# Reading the interface of a minibinder for a Veillonella LpdD-like protein

The starting design is a 63-residue minibinder that lays its first strand alongside a strand of its target, an LpdD-like chaperone-like domain-containing protein from Veillonella.

Target sequence: MNSYDEMKVKRYTYGVTPYCIQAIVTFVGQDISVTIGGGNRYHIGAVAIATPSESIINPGKTTITTSVMAVLGHKDDVLAKDAAIKLSRHFNTTVTVSVGVHVDDADILDIEKLLENSKLLVEQIIQN

Starting design: GLDVDAILSDEKVQQVKFEFSITDGDDDLLKIEIYIFIYEGKKYLAIYFQDELTKDLFVAKLN

Co-folded model of the target and the binder:
Amino acid sequence: MNSYDEMKVKRYTYGVTPYCIQAIVTFVGQDISVTIGGGNRYHIGAVAIATPSESIINPGKTTITTSVMAVLGHKDDVLAKDAAIKLSRHFNTTVTVSVGVHVDDADILDIEKLLENSKLLVEQIIQN
Amino acid sequence: GLDVDAILSDEKVQQVKFEFSITDGDDDLLKIEIYIFIYEGKKYLAIYFQDELTKDLFVAKLN
Repeated sequence: MNSYDEMKVKRYTYGVTPYCIQAIVTFVGQDISVTIGGGNRYHIGAVAIATPSESIINPGKTTITTSVMAVLGHKDDVLAKDAAIKLSRHFNTTVTVSVGVHVDDADILDIEKLLENSKLLVEQIIQN
Repeated sequence: GLDVDAILSDEKVQQVKFEFSITDGDDDLLKIEIYIFIYEGKKYLAIYFQDELTKDLFVAKLN
């Protein structure tokens, strides 16, 4: 059995409680599906899909076309969009990202830690 | 009128968002944001249109 017969799955974790972020990455052919959860209550608040195309205006550069749907707080949509764009650009393929990150009664510092950990988690995905 | 930016920033406001964007690096070349939200018992539609230079907002009350 070769790798083309199964969807490969990888798991990533970054940070410590209550700011621990986890990702499950599924490879669907060349395309990538990512689920990101974290904090002290898992949910899904936003989903993004991003795909690359060659820039007509700046030949040799890639633009990313992204669609985002969100039903809860602005942070999940920002995380989903940013991760989808970065991963789509790096892997040069279509990427979906579903995000649900929550810390009860989060203040600005809590949100900043969640955002930082999410960025570092995406970097782990890129480096591996 | 309504301060839509302040309303949508409130986490207690029930809302749904759709966004379409085209990006180059960290810059949005085009961004369209569509919100449906409930405020003081009424439903609203807000649409932001943004390019590199401008940002426009359309708001309508829904029944």

The binder's Lys17, Glu19, Ser21 and Thr23 form backbone hydrogen bonds with the target's Ala70, Val68, Thr66 and Ile64, respectively. Their side chains face a target helix bearing Asp77, Lys81 and Ile85. Throughout, residues numbered below 40 belong to the binder and those above 50 to the target.

Every structure and binding outcome described here is a computational prediction, not a measurement. Each design makes one change to the parent sequence, meaning the best design so far, and is compared with it.

## The middle of the paired strand

The first design has glutamine in place of Glu19, which pairs with the target's Val68, rests against it and Lys81, and forms a salt bridge with that lysine. The variant is predicted to lower affinity and is set aside. No reliable bound arrangement emerges. Glutamine is nearly the same shape but neutral, so the missing charge is the likely cause.

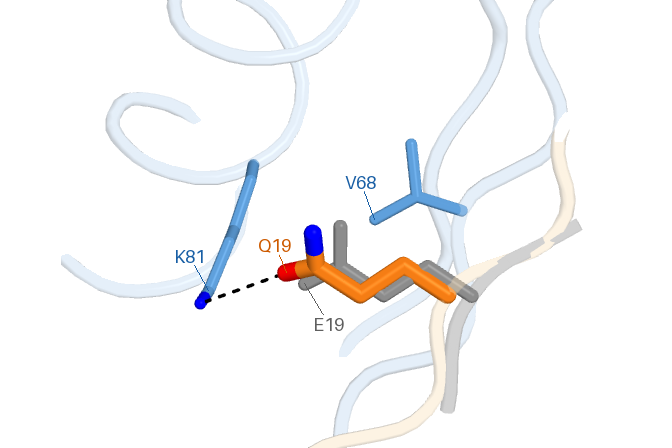
Glutamine in place of Glu19 near Val68 and Lys81, with the old side chain gray, the new one orange and target residues blue. Dashes in these pictures mark polar contacts in a single prediction; only those that persist from model to model count as bonds in the text.

Next comes glutamate in place of Lys17, which pairs with Ala70 and makes a salt bridge to the target's Asp77. The prediction is a far worse binder, and the parent stays. The binder's position on the target becomes uncertain. Reversing the charge probably turns an attraction to Asp77 into repulsion.

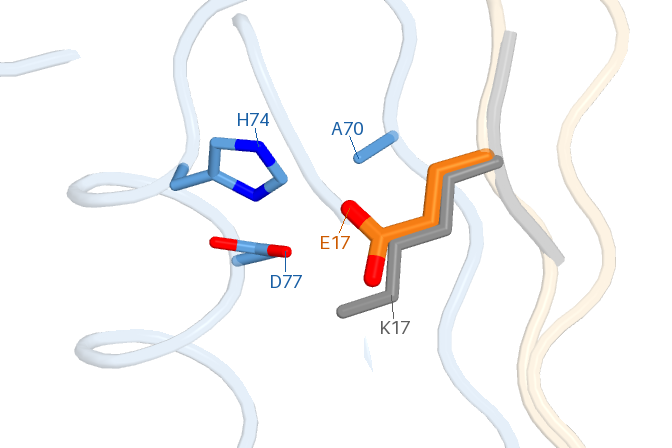
Glutamate in place of Lys17, laid onto the parent's pose, with the target's Ala70, His74 and Asp77.

Another design puts lysine in place of Ser21, whose contact is a backbone hydrogen bond to the target's Thr66. Carrying this change, the modelled complex appears much less stable than the parent's, and the change is dropped. Its geometry cannot be trusted, but a long, positive side chain may be both crowded here and repelled by the target's Lys81.

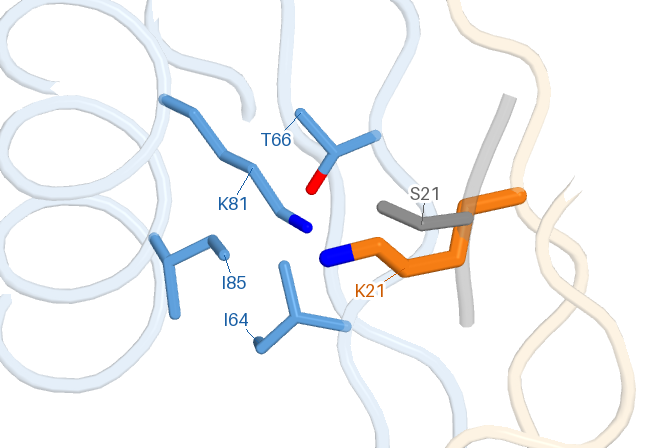
Lysine in place of Ser21, laid onto the parent's pose, with the target's Ile64, Thr66, Lys81 and Ile85.

Glutamine in place of Ser21 gives the same partner of Thr66 a neutral side chain. This variant is predicted to lower affinity sharply, so serine remains. Again the binder finds no convincing placement. Since glutamine carries no charge, size looks like the problem it shares with lysine.

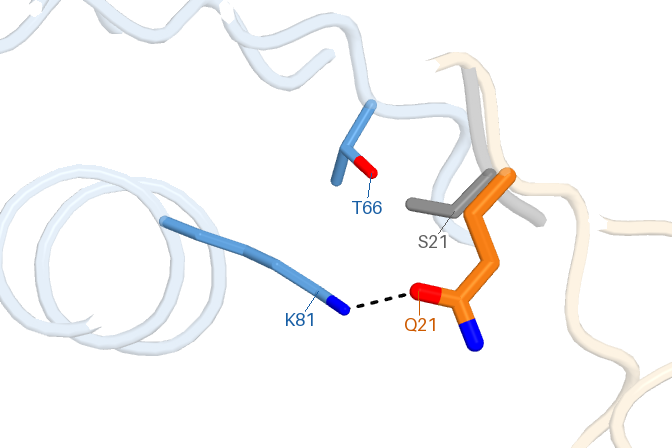
Glutamine in place of Ser21, with the target's Thr66 and Lys81.

## The flanks of the strand

In the binder's first helix, isoleucine goes in place of Leu8, whose backbone hydrogen-bonds to the target's His74. Essentially no change in binding is predicted, and leucine is retained. Isoleucine makes the same bond, as might be expected when a backbone contact is handed to a side chain of similar size and character.

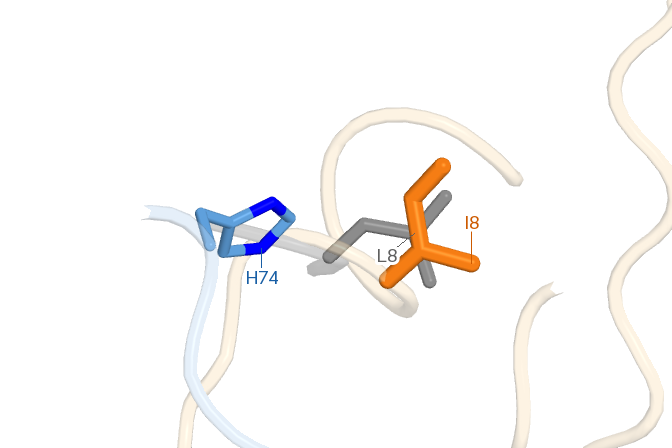
Isoleucine in place of Leu8, with the target's His74.

At the end of the paired strand, glutamate goes in place of Asp24, which only brushes the target's Asn58, Thr62, Thr63 and Arg89. With this change the modelled complex appears more stable, and the design becomes the parent sequence. Glu24 hydrogen-bonds to Ser55, Asn58 and Thr63 and lies against Asn58 and Lys61. The charge is unchanged, so the extra methylene probably helps by bringing the carboxylate within reach of this polar loop.

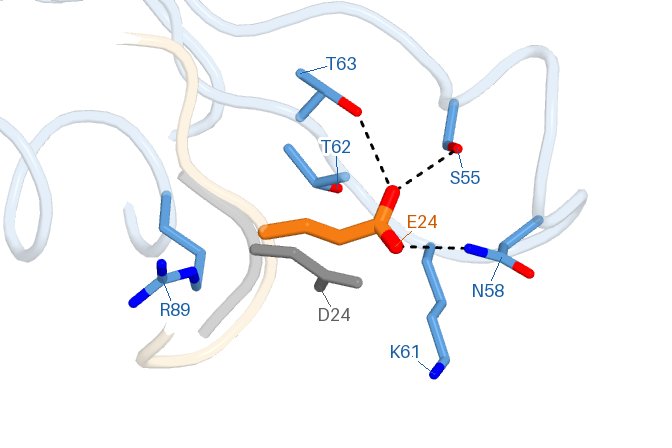
Glutamate in place of Asp24, with the target's Ser55, Asn58, Lys61, Thr63 and Arg89.

At the strand's other end, the next design has glycine in place of Gln15, a residue in slight contact with the target's Val71 and His74. The variant is predicted to enhance affinity and becomes the parent, now carrying both Gly15 and Glu24. Gly15 forms a backbone hydrogen bond with the target's Leu72, while the binder's Val13 and Tyr35 settle against that leucine. Losing a side chain seems to let the chains draw closer, extending the strand pairing and covering a hydrophobic residue.

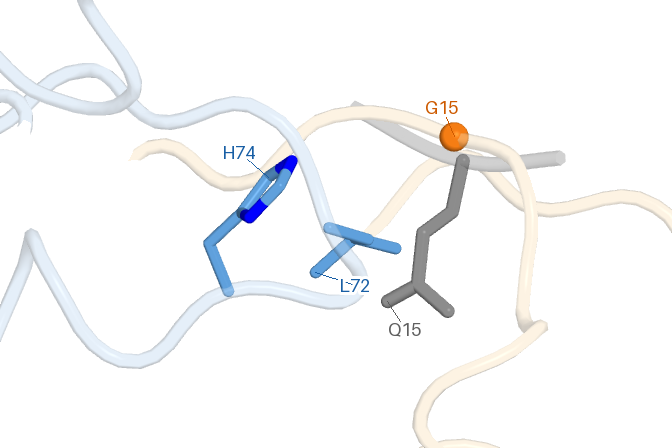
Glycine in place of Gln15, with the target's Leu72 and His74.

## Facing the target helix

Tyrosine in place of Glu19 alters a residue that still contacts Val68 and bridges to Lys81, though it now also sits near the target's like-charged Asp77. The computed result is a far worse binder, which is discarded. Tyrosine keeps the backbone bond and the packing on Val68 and Lys81, but the salt bridge is gone. Relief from Asp77 apparently cannot repay that loss, and the ring's bulk may add to the cost.

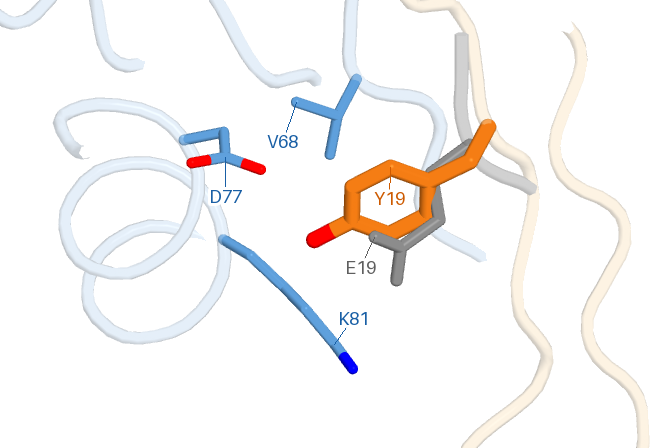
Tyrosine in place of Glu19, with the target's Val68, Asp77 and Lys81.

The following design has methionine in place of Ser21, still paired with Thr66. Its predicted complex appears less stable than the parent's, so it goes no further. Methionine keeps the backbone bond and leans on Lys81, but the binder's Asp28 loses its salt bridge to that lysine and Thr23 loses touch with Ile85. Like lysine and glutamine, it probably takes up more room than this site offers.

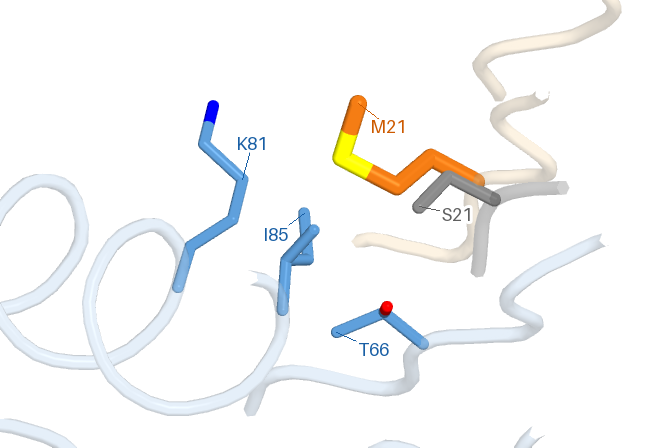
Methionine in place of Ser21, with the target's Thr66, Lys81 and Ile85.

Serine in place of Thr23 removes a methyl group from a residue that pairs with the target's Ile64 and packs against Ile85. The variant is predicted to preserve affinity, and the parent stands. The backbone bond survives while the Ile85 contact disappears, suggesting that this small hydrophobic contact contributes little.

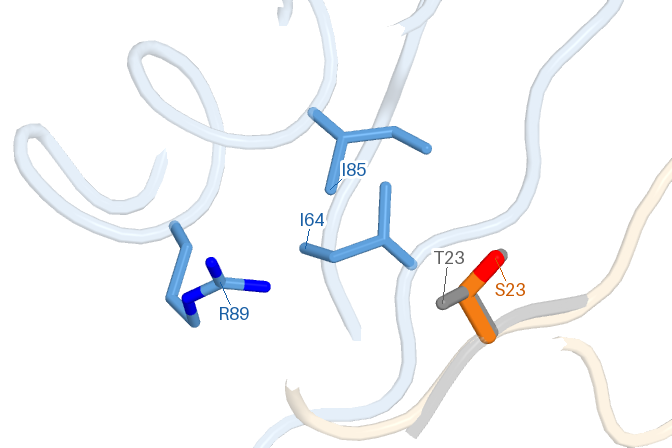
Serine in place of Thr23, with the target's Ile64, Ile85 and Arg89.

Methionine in place of Glu19 offers Val68 and Lys81 a flexible, nonpolar neighbor instead of an acid. The model indicates a worse binder, and glutamate stays. Methionine retains the backbone bond and packs on both residues, but cannot form the salt bridge; Thr23 also slips off Ile85. Packing alone seems a poor substitute for the charge.

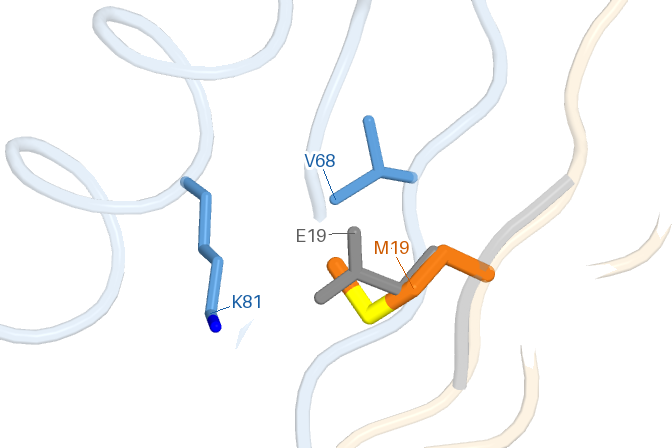
Methionine in place of Glu19, with the target's Val68 and Lys81.

Aspartate in place of Glu19 shortens the side chain that rests on Val68 and bridges to Lys81. Carrying it, the complex appears less stable in prediction, and the parent is kept. Asp19 holds the Val68 contacts and the salt bridge but no longer packs along Lys81, and both the Asp28 bridge and the Thr23 contact with Ile85 vanish. Together, the substitutions here suggest that the position needs glutamate's length as well as its charge.

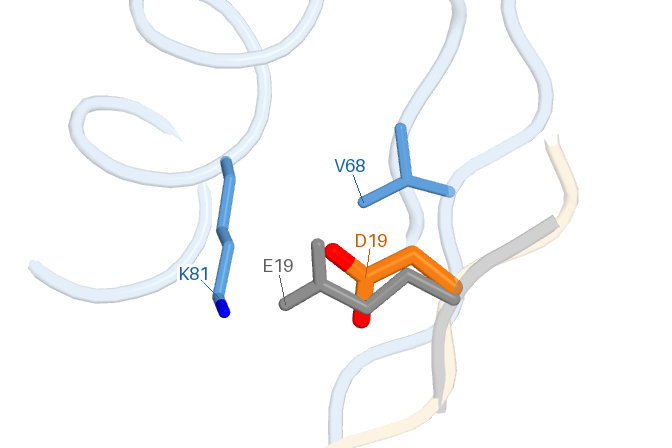
Aspartate in place of Glu19, with the target's Val68 and Lys81.

## Around the edges of the interface

In a binder loop, glutamine goes in place of Glu11, which just grazes the target's Gly73. The variant is predicted to leave affinity about where it is and is not adopted. Glutamine makes the same faint contact. Unlike Glu19, this acid has no salt bridge across the interface, which probably explains why its charge is dispensable.

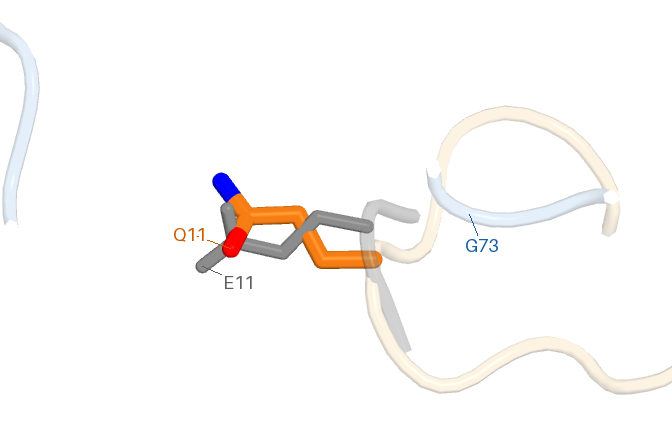
Glutamine in place of Glu11, with the target's Gly73.

On the binder's second strand, aspartate goes in place of Lys31, whose positive charge lies close to the target's Lys81. The prediction shows no appreciable change in binding, so lysine remains. Asp31 gains a salt bridge to Lys81, but Asp28 loses its own, and Thr23 leaves Ile85. The lysine appears to trade one partner for another, with little net benefit.

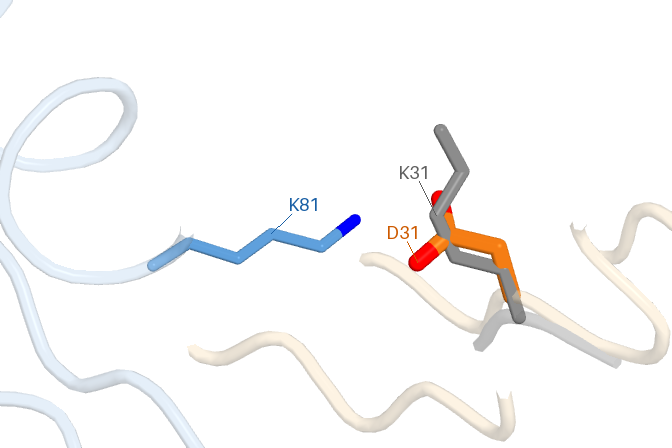
Aspartate in place of Lys31, with the target's Lys81.

Tyrosine in place of Leu8 enlarges a residue that, in the current parent, only skims the target's Leu72. The computed complex appears less stable, and the change is left behind. Yet Tyr8 makes a backbone bond with Gly73, packs against Lys75 and Asp77 and hydrogen-bonds to Asp77, while the binder's Phe37 reaches Leu72. These contacts do not explain the outcome, a reminder that more contacts need not mean a better design.

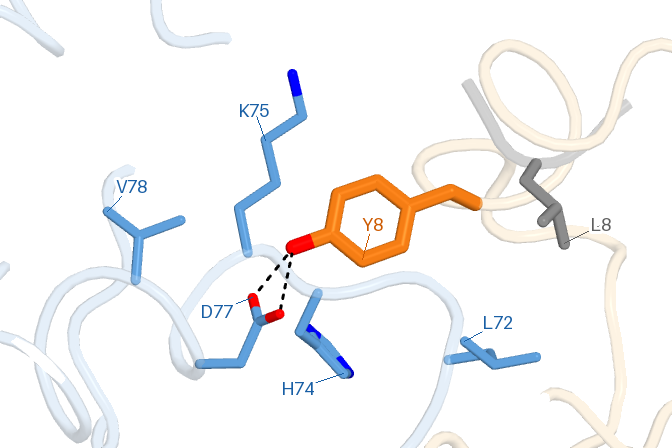
Tyrosine in place of Leu8, with the target's Leu72, His74, Lys75, Asp77 and Val78.

Methionine in place of Phe20 removes a ring that rests on the target's Ser67. The variant is predicted to preserve affinity, and the parent is unchanged. Methionine only lightly touches Thr66 and Ser67, and Glu19 no longer sits close to Asp77. Either the ring adds little or the eased repulsion offsets its loss.

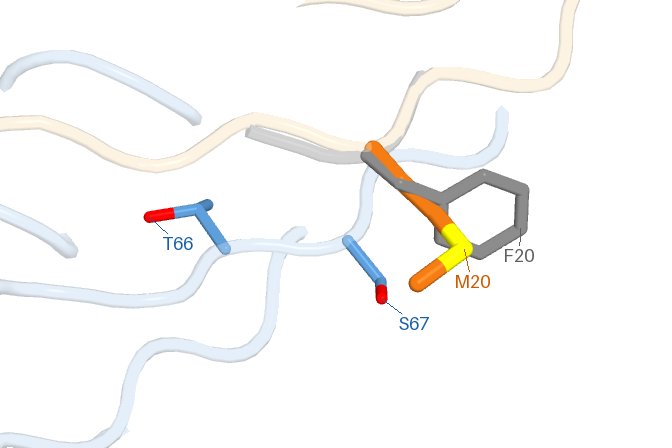
Methionine in place of Phe20, with the target's Thr66 and Ser67.

## The whole interface

The best design overall carries glycine in place of Gln15 and glutamate in place of Asp24. It is predicted to bind far better than the starting design, with a confidently modelled interface.

Final design: GLDVDAILSDEKVQGVKFEFSITEGDDDLLKIEIYIFIYEGKKYLAIYFQDELTKDLFVAKLN

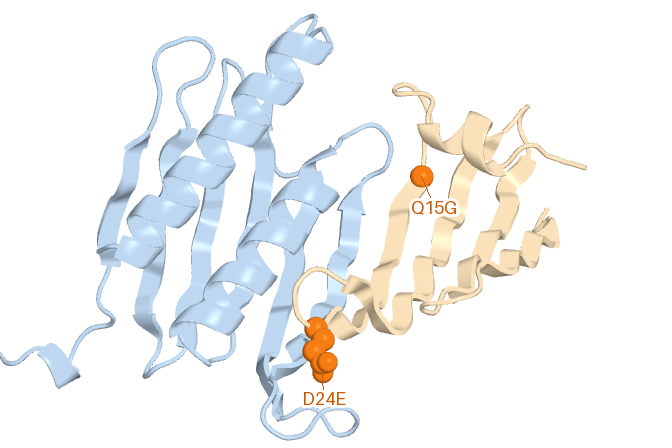
The final complex, with the target pale blue, the binder pale orange and the side chains that differ from the start as orange spheres.

Against this target, the predictions favor a strand whose positions 15, 17, 19, 21 and 23 pair with the backbone of Leu72, Ala70, Val68, Thr66 and Ile64. They favor lysine at 17, opposite Asp77, and an acid of glutamate's length at 19, opposite Lys81. Position 21 does best with its small serine. At the ends, glycine at 15 appears to let Val13 and Tyr35 cover Leu72, and glutamate at 24 reaches Ser55 and Asn58.

Positions 11, 20, 23 and 31 tolerate the replacements tried, as position 8 does isoleucine. The changes the predictions disfavor are charge reversal at 17, a neutral or shorter side chain at 19, long side chains at 21 and tyrosine at 8.